# A minibinder on a loop and helix of a UspA domain protein

The starting design was a 66-residue minibinder that set a helix and a strand against a UspA domain-containing protein from Halomonadaceae.

Target sequence: MFKSLLVPIDGSEDSHIALNVACQLAAPVQGKLYLLNVRDPYPQLHDAELLSVEAAIKAASVETANREGRAILDAALDTLPSFPGYNGEFDLLVKQGSPARVIVSEAERLGVDAIVMGSRGVGQFKGLMIGSVSHKVTHVAKCRVICVHETPHQHATRATHEFVDVD

Starting binder: MIEVDEEKLEKFFKFEEKLEKKLKEDNKNFESQAEESDDSLKVRLEIKDKDGEEVGAFRFILEPEQ

Here is the predicted structure of the unmutated complex.
């Protein structure tokens, strides 16, 4: 059923839940999981970094961006329980660019069956039902998009917005 | 025409001078582009190695004087 899935991960709680769901979806056929972190291609240099050229060069480096992106992906993997149903390997991808654009582009390049992503990202207001990145991805992606967030305990009327299929 | 914080602009030019010197020691350079908008001056810098490959990048935003 799900032989390949793309899982965008930005360190948010919703992205970690999305990873867990993706593992469950891939388990029946031991599908391949691509974990993707998207970095800002031009990180902003802060006033403190103007005081040290060495610190600025390090903070701006491609090596630092890749290391930070990898750390986010590794931290997400550390949140997974010992789930006995999935034994596949994770392909870790760190890319630079606009998140929605990169997510859609990578999904097409890899030919994934679906994108499994959080409804909100890091820093998104908790009252927001869907974040700007997931909103853009669901409207332009050519494959299925599965959006995940915390299940409401007391409001069954919200169940329909927990899962979005763009097809 | 945008008027930026002159003290911050001077700090950035001094930083850029030091950046150039440091990168030359490592056989690197940088390329910069400045874009003026109604409310800011934005500078994008790309650091290149000796082979011309990008090894880093950042942006710096200069805002109008307060």
């Amino acid at each position: 059923m799900f032989k390949s899935l793309l899982v965008p991960i930005d360190g948010s709680e919703d992205s970690h839940i999305a990873l867990n769901v993706a593992c469950q979806l891939a388990a029946p056929v031991q599908g391949k999981l691509y974990l993707l972190n998207v970095r800002d291609p031009y990180p902003q240099l802060h006033d403190a970094e103007l005081l040290s050229v060495e610190a600025a060069i390090k903070a701006a480096s491609v090596e630092t961006a890749n290391r930070e992106g990898r750390a986010i992906l590794d931290a997400a993997l550390d949140t997974l329980p010992s789930f006995p149903g999935y034994n596949g390997e994770f392909d870790l991808l760190v890319k630079q660019g606009s998140p929605a654009r990169v997510i859609v582009s990578e999904a097409e390049r890899l030919g994934v069956d679906a994108i499994v992503m959080g409804s909100r990202g890091v820093g998104q207001f908790k009252g927001l039902m869907i974040g700007s990145v997931s909103h853009k991805v669901t409207h332009v992606a050519k494959c299925r998009v599965i959006c995940v967030h915390e299940t409401p305990h007391q409001h069954a009327t919200r169940a329909t917005h927990e899962f979005v299929d763009v097809d | 025409m945008i008027e930026v914080d002159e003290e911050k602009l001077e700090k950035f030019f001094k930083f850029e001078e030091k950046l150039e010197k440091k990168l030359k020691e490592d056989n690197k350079n940088f390329e910069s582009q400045a874009e003026e908008s109604d409310d800011s001056l934005k500078v994008r810098l790309e650091i290149k190695d000796k082979d011309g490959e990008e090894v880093g990048a950042f942006r710096f935003i200069l805002e109008p004087e307060q």

All structures and binding effects described here were computed rather than measured, and may be mistaken.

The binder's third strand formed backbone hydrogen bonds with two target loops: Val55 and Ala57 paired with target Val62 and Ala60, and Arg59 with target Pro43 and Leu45. Binder Arg59 also made a salt bridge with target Asp40 and a hydrogen bond to the backbone of target Tyr42. Binder Arg44, Glu46, Ala57 and Arg59 gathered around that tyrosine.

On the binder's first helix, Phe15 lay against target Leu45, Leu50, Val53 and Ala56. Binder Leu19 and Lys22 continued the packing along the target's helix, and binder Lys8 paired with target Asp47.

## The strand beside target Tyr42 and Leu45

The first candidate, with E46N, A57R and R59Y, was predicted to bind far more weakly than the running best, then the starting design. It could not be placed reliably on the target. Binder Glu46 had hydrogen-bonded to target Tyr42, and a tyrosine at binder position 59 could not supply the charge that had met target Asp40. Either change, or crowding at binder position 57, may have been responsible.

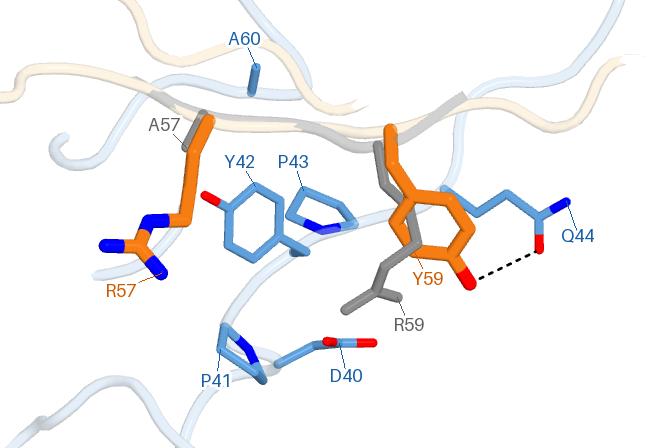
R59Y and A57R near target Asp40, Tyr42 and Ala60, with old side chains in gray, new ones in orange and target residues in blue. These views use one predicted model apiece and draw its polar contacts as dashes; the description keeps to bonds found in a majority of the models.

Following K18V and A57W, the target was expected to be bound much worse than by the running best. No dependable arrangement emerged. Binder Lys18 had only grazed target Val53, whereas Ala57 had sat against target Tyr42, where the paired backbones probably left little room for tryptophan.

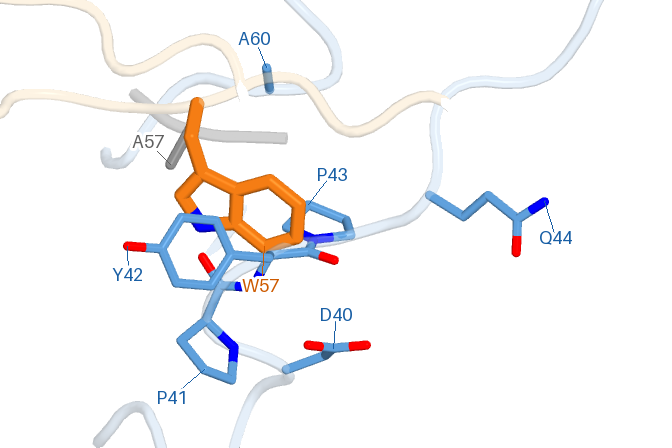
A57W, overlaid on the earlier design's pose, beside target Tyr42, Pro43 and Ala60.

Modelled affinity after F15I and R59N was greatly reduced. The binder's position became uncertain. These swaps shortened both its phenylalanine on the target's hydrophobic patch and its arginine reaching target Asp40, so their costs could not be separated.

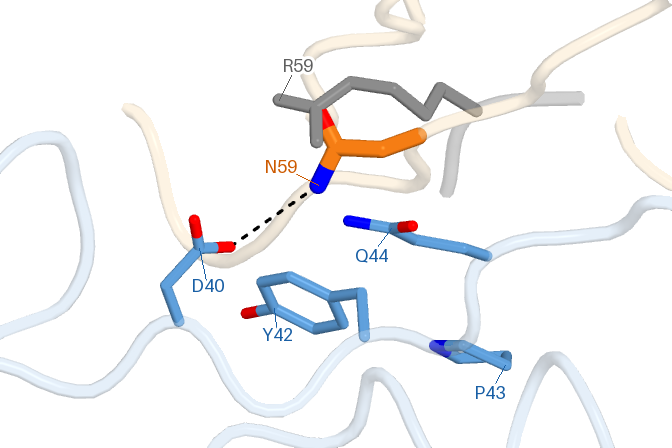
R59N with target Asp40, Tyr42, Pro43 and Gln44.

In silico, L23V with F58Q lowered affinity sharply. The complex again had no well-defined geometry. Binder Leu23 had merely brushed target Ile57, but Phe58 had covered target Leu45 and Ala60, a nonpolar surface likely to suit glutamine's amide poorly.

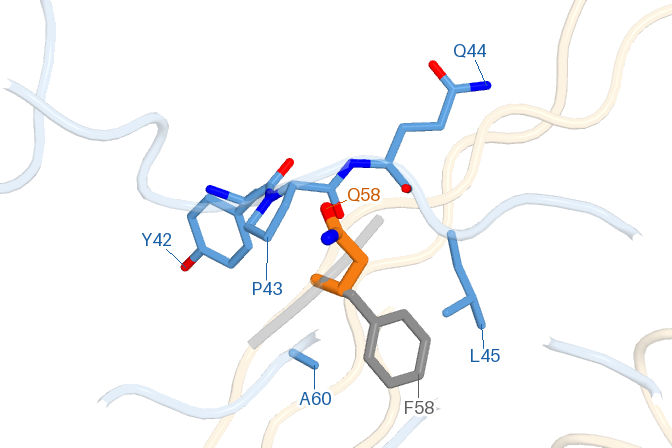
F58Q, superimposed on the earlier design's pose, near target Leu45 and Ala60.

## Around target Asp47 and the adjoining loop

For the K11R, F13Q and L62F candidate, predicted affinity rose relative to the running best. None of these binder positions had been in steady contact, and afterwards only Arg11 touched the target, lightly, at Asp47. Binder Phe60 also gained packing against target His46. The contacts did not clearly explain the gain, which may have been indirect. All three swaps were carried forward.

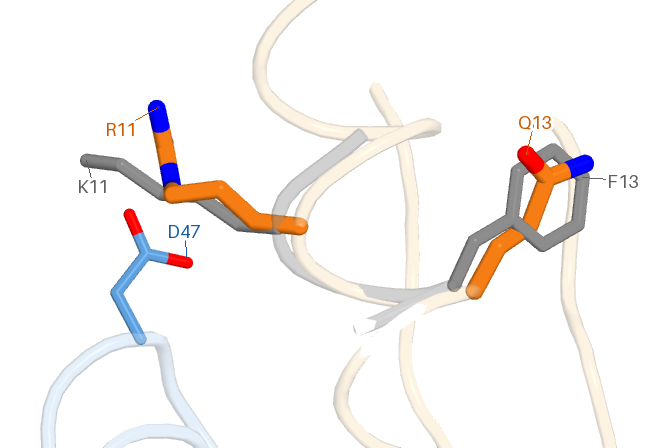
K11R and F13Q with target Asp47.

R44Y with F58L was computed to be roughly equivalent to the running best, and was not kept. Binder Tyr44 rested on target Tyr42 as the arginine had, and Leu58 still met target Leu45 and Ala60, suggesting that another hydrophobic side chain could serve there. Binder Phe15 regained packing on target Leu45, while Arg59 and Phe60 lost theirs on target Gln44 and His46, respectively.

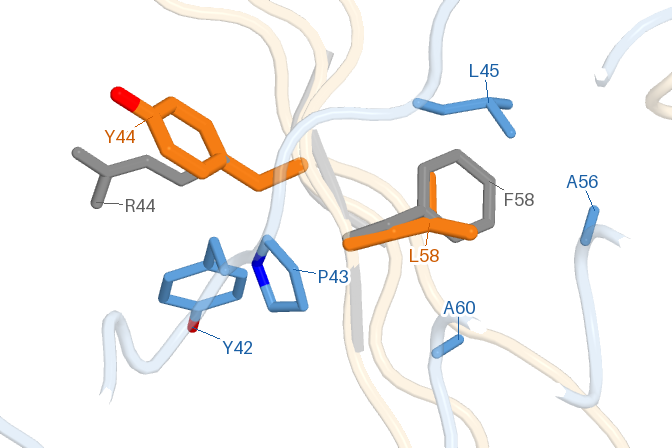
F58L and R44Y beside target Tyr42, Leu45 and Ala60.

With K8R and L45A, the target was predicted to be bound better than by the running best. Binder Arg8 preserved the salt bridge to target Asp47, and binder Ala45, on the second strand, only skimmed target Tyr42, like the leucine before it. Arginine's guanidinium group may have engaged the carboxylate more favorably, but the unchanged contacts left the cause open. Both swaps were kept.

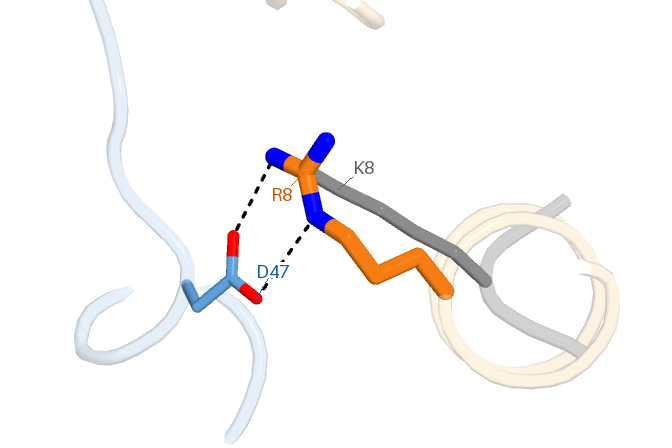
K8R opposite target Asp47.

## The target's helix and the loop beyond it

Computed affinity after F15L and F58M was much reduced. Binder Met58 retained the phenylalanine's partners, but Leu15 reached only target Leu50 and Val53, giving up Leu45 and Ala56. Binder Lys18 settled onto target Val53, while Arg59 and Phe60 lost packing on target Gln44 and Asp47. Poorer coverage of the hydrophobic patch was a plausible cause.

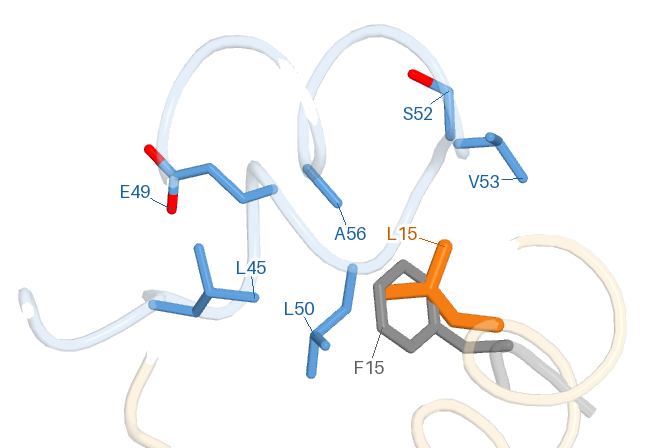
F15L among target Leu45, Leu50, Val53 and Ala56.

In the models, L19W, E54F and A57Y cut affinity severely. No trustworthy placement was found. Binder Leu19 had fitted against target Val53 and Ile57, and Ala57 against target Tyr42, so large rings could have crowded either site. Binder Glu54 had scarcely touched target Val62.

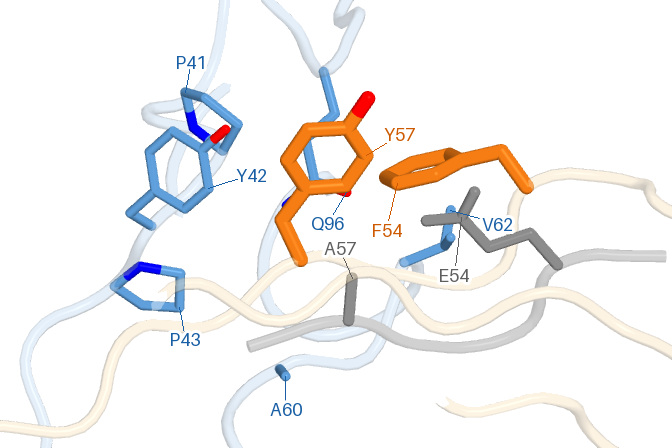
A57Y and E54F near target Tyr42, Ala60 and Val62.

For the K18R and E54V candidate, expected affinity climbed above that of the running best. Where binder Lys18 had grazed target Val53, Arg18 hydrogen-bonded to the backbone of target Leu50, perhaps steadying helix against helix. Binder Val54, in a loop, remained marginal to target Val62, though removing a negative charge might also have helped against this acidic site. Binder Leu19 lost its packing on target Val53. Both swaps joined the running best.

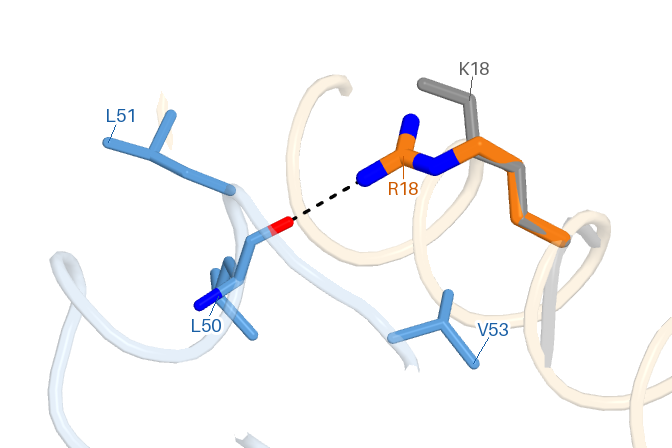
K18R alongside target Leu50, Leu51 and Val53.

F15L with F58V gave far weaker predicted binding than the running best. Binder Val58 kept its contacts with target Leu45 and Ala60, but Leu15 left the hydrophobic patch for target Ala48 and Glu49. The binder lost its Arg8 salt bridge, its Arg18 hydrogen bond and its Phe12 packing on target Leu50. New contacts, including a backbone bond from binder Ile61 to target Leu45, suggested a shifted fit that did not repay those losses.

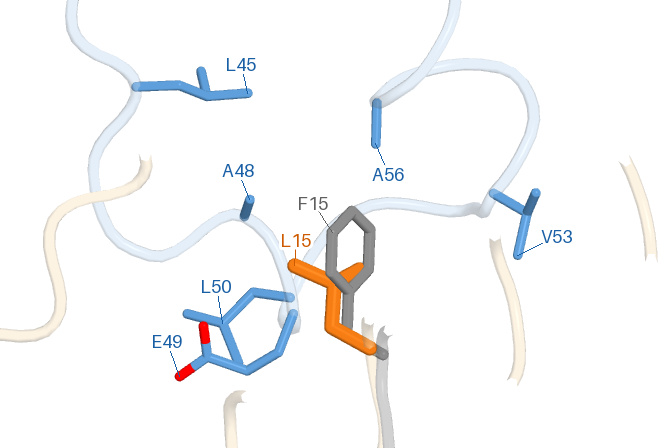
F15L with target Ala48, Glu49, Leu50 and Val53.

Following R8N and F15V, the target was expected to be held much less tightly than by the running best. Short, neutral Asn8 on the binder lost the salt bridge to target Asp47, and Val15 reached only target Leu50, which binder Phe12 no longer covered. Extra packing by binder Leu19 and Lys22 farther along the helix apparently could not compensate.

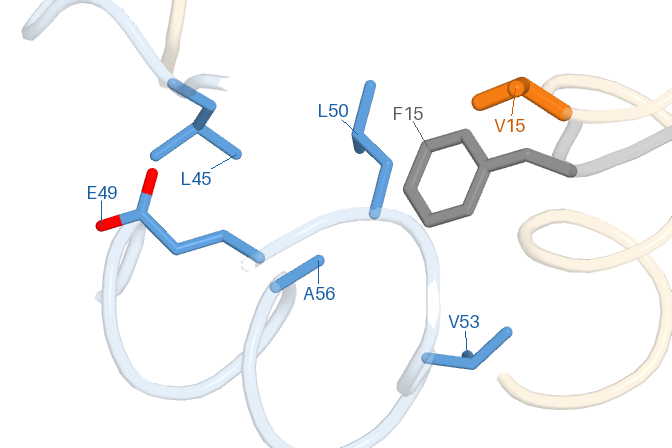
F15V facing target Leu45, Leu50, Val53 and Ala56.

## The paired backbones

Predicted affinity after A57L and R59N was steeply reduced. The binder had no reliable position. Asparagine lacked arginine's reach and charge toward target Asp40, and leucine added bulk beside target Tyr42. Every enlargement of binder Ala57 had ended this way, although always alongside other swaps.

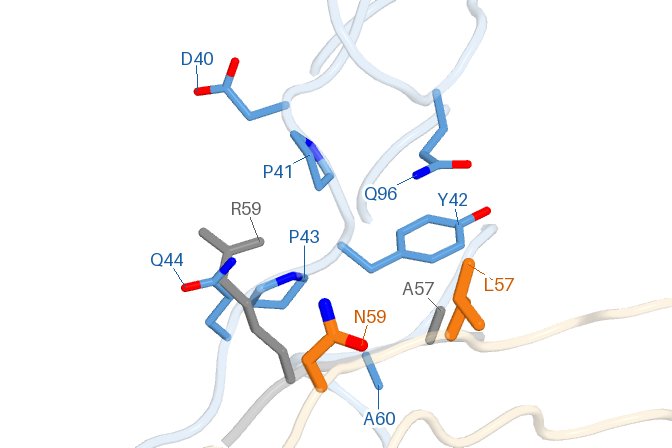
R59N and A57L beside target Asp40, Tyr42 and Ala60.

By computation, G56Y with F58I lowered affinity greatly. The bound arrangement was unresolved. Binder Gly56 had lain lightly along target Ala60, Ser61 and Val62, where a tyrosine might have disrupted backbone pairing. Leucine had been tolerated at binder position 58, but isoleucine branches nearer the backbone and could have fitted differently.

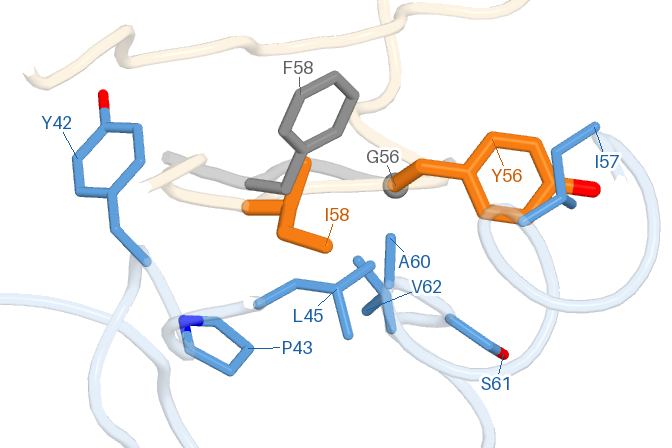
F58I and G56Y near target Leu45, Ala60, Ser61 and Val62.

## The target's aspartates and hydrophobic patch

For the R18E, L19F and R59M candidate, modelled affinity fell far below that of the running best. Binder Met59 kept the backbone pairing and still lay against target Tyr42, but lost the salt bridge to target Asp40, the hydrogen bond to Tyr42 and the packing on Gln44. Binder Glu18 no longer bonded to target Leu50, and Phe60 came away from target Asp47. Although binder Phe19 added contact with target Ala56, nonpolar packing seemed a poor substitute for the polar links.

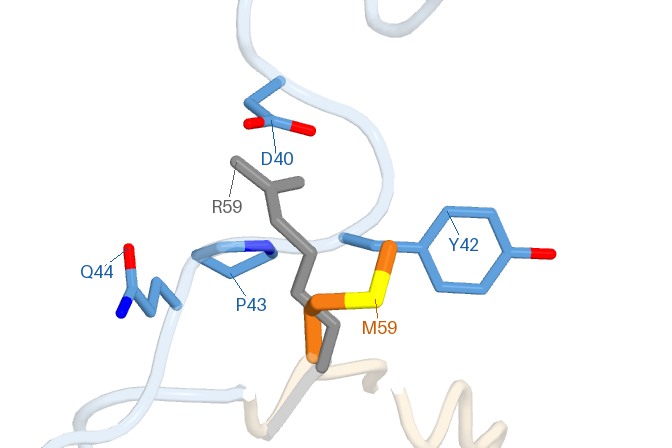
R59M with target Asp40, Tyr42, Pro43 and Gln44.

Against the running best, R8L with F15Y was predicted to be far weaker. Binder Leu8 made no steady contact, and Tyr15 moved toward target Ala48 and Glu49, keeping only Val53 of its former target partners. Its hydroxyl may have been unwelcome in the nonpolar patch. The salt bridges to target Asp47 and Asp40 disappeared, as did the contacts of binder Phe12 and Arg18 with target Leu50, while binder Ile61 gained a backbone bond to target Leu45.

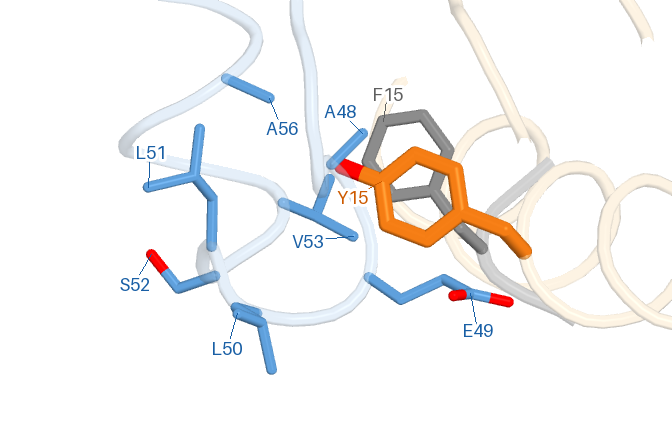
F15Y among target Ala48, Glu49, Leu50 and Val53.

## The interface as a whole

The best design came from the tenth candidate and carried K8R, K11R, F13Q, K18R, L45A, E54V and L62F. It was predicted to bind far better than the starting design, and its interface was modelled with confidence.

Final binder: MIEVDEERLERFQKFEERLEKKLKEDNKNFESQAEESDDSLKVRAEIKDKDGEVVGAFRFIFEPEQ

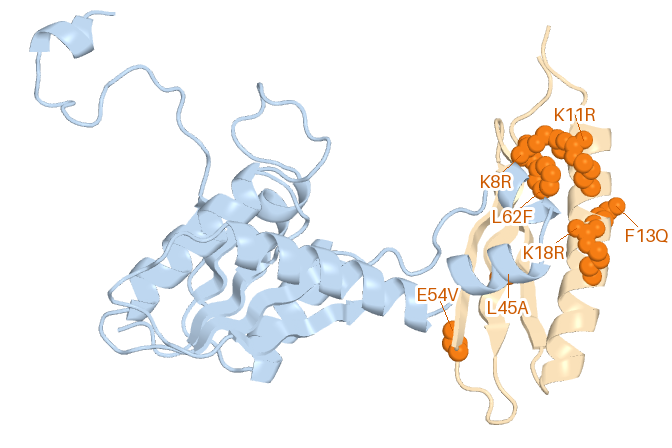
The final complex, with the target in pale blue, the binder in pale orange and side chains that differ from the start as orange spheres.

Because swaps always came in groups, preferences at single positions remained inferences. The predictions favored a binder strand paired with the target's backbone through positions 55, 57 and 59. That strand did best with small residues at 56 and 57, phenylalanine or possibly leucine at 58, and arginine at 59 to engage target Asp40 and Tyr42. Binder Phe60 extended the packing toward target Leu50, while binder Arg44 and Glu46 flanked target Tyr42.

On the binder's helix, the predictions favored phenylalanine at 15 spanning the hydrophobic patch, supported by Phe12, Leu19 and Leu23, with arginines at 8 and 18 reaching target Asp47 and the backbone of target Leu50. They disfavored binders with bulk at 56 or 57, a polar residue at 58, an aliphatic residue or tyrosine at 15, or no positive charge at 8 or 59.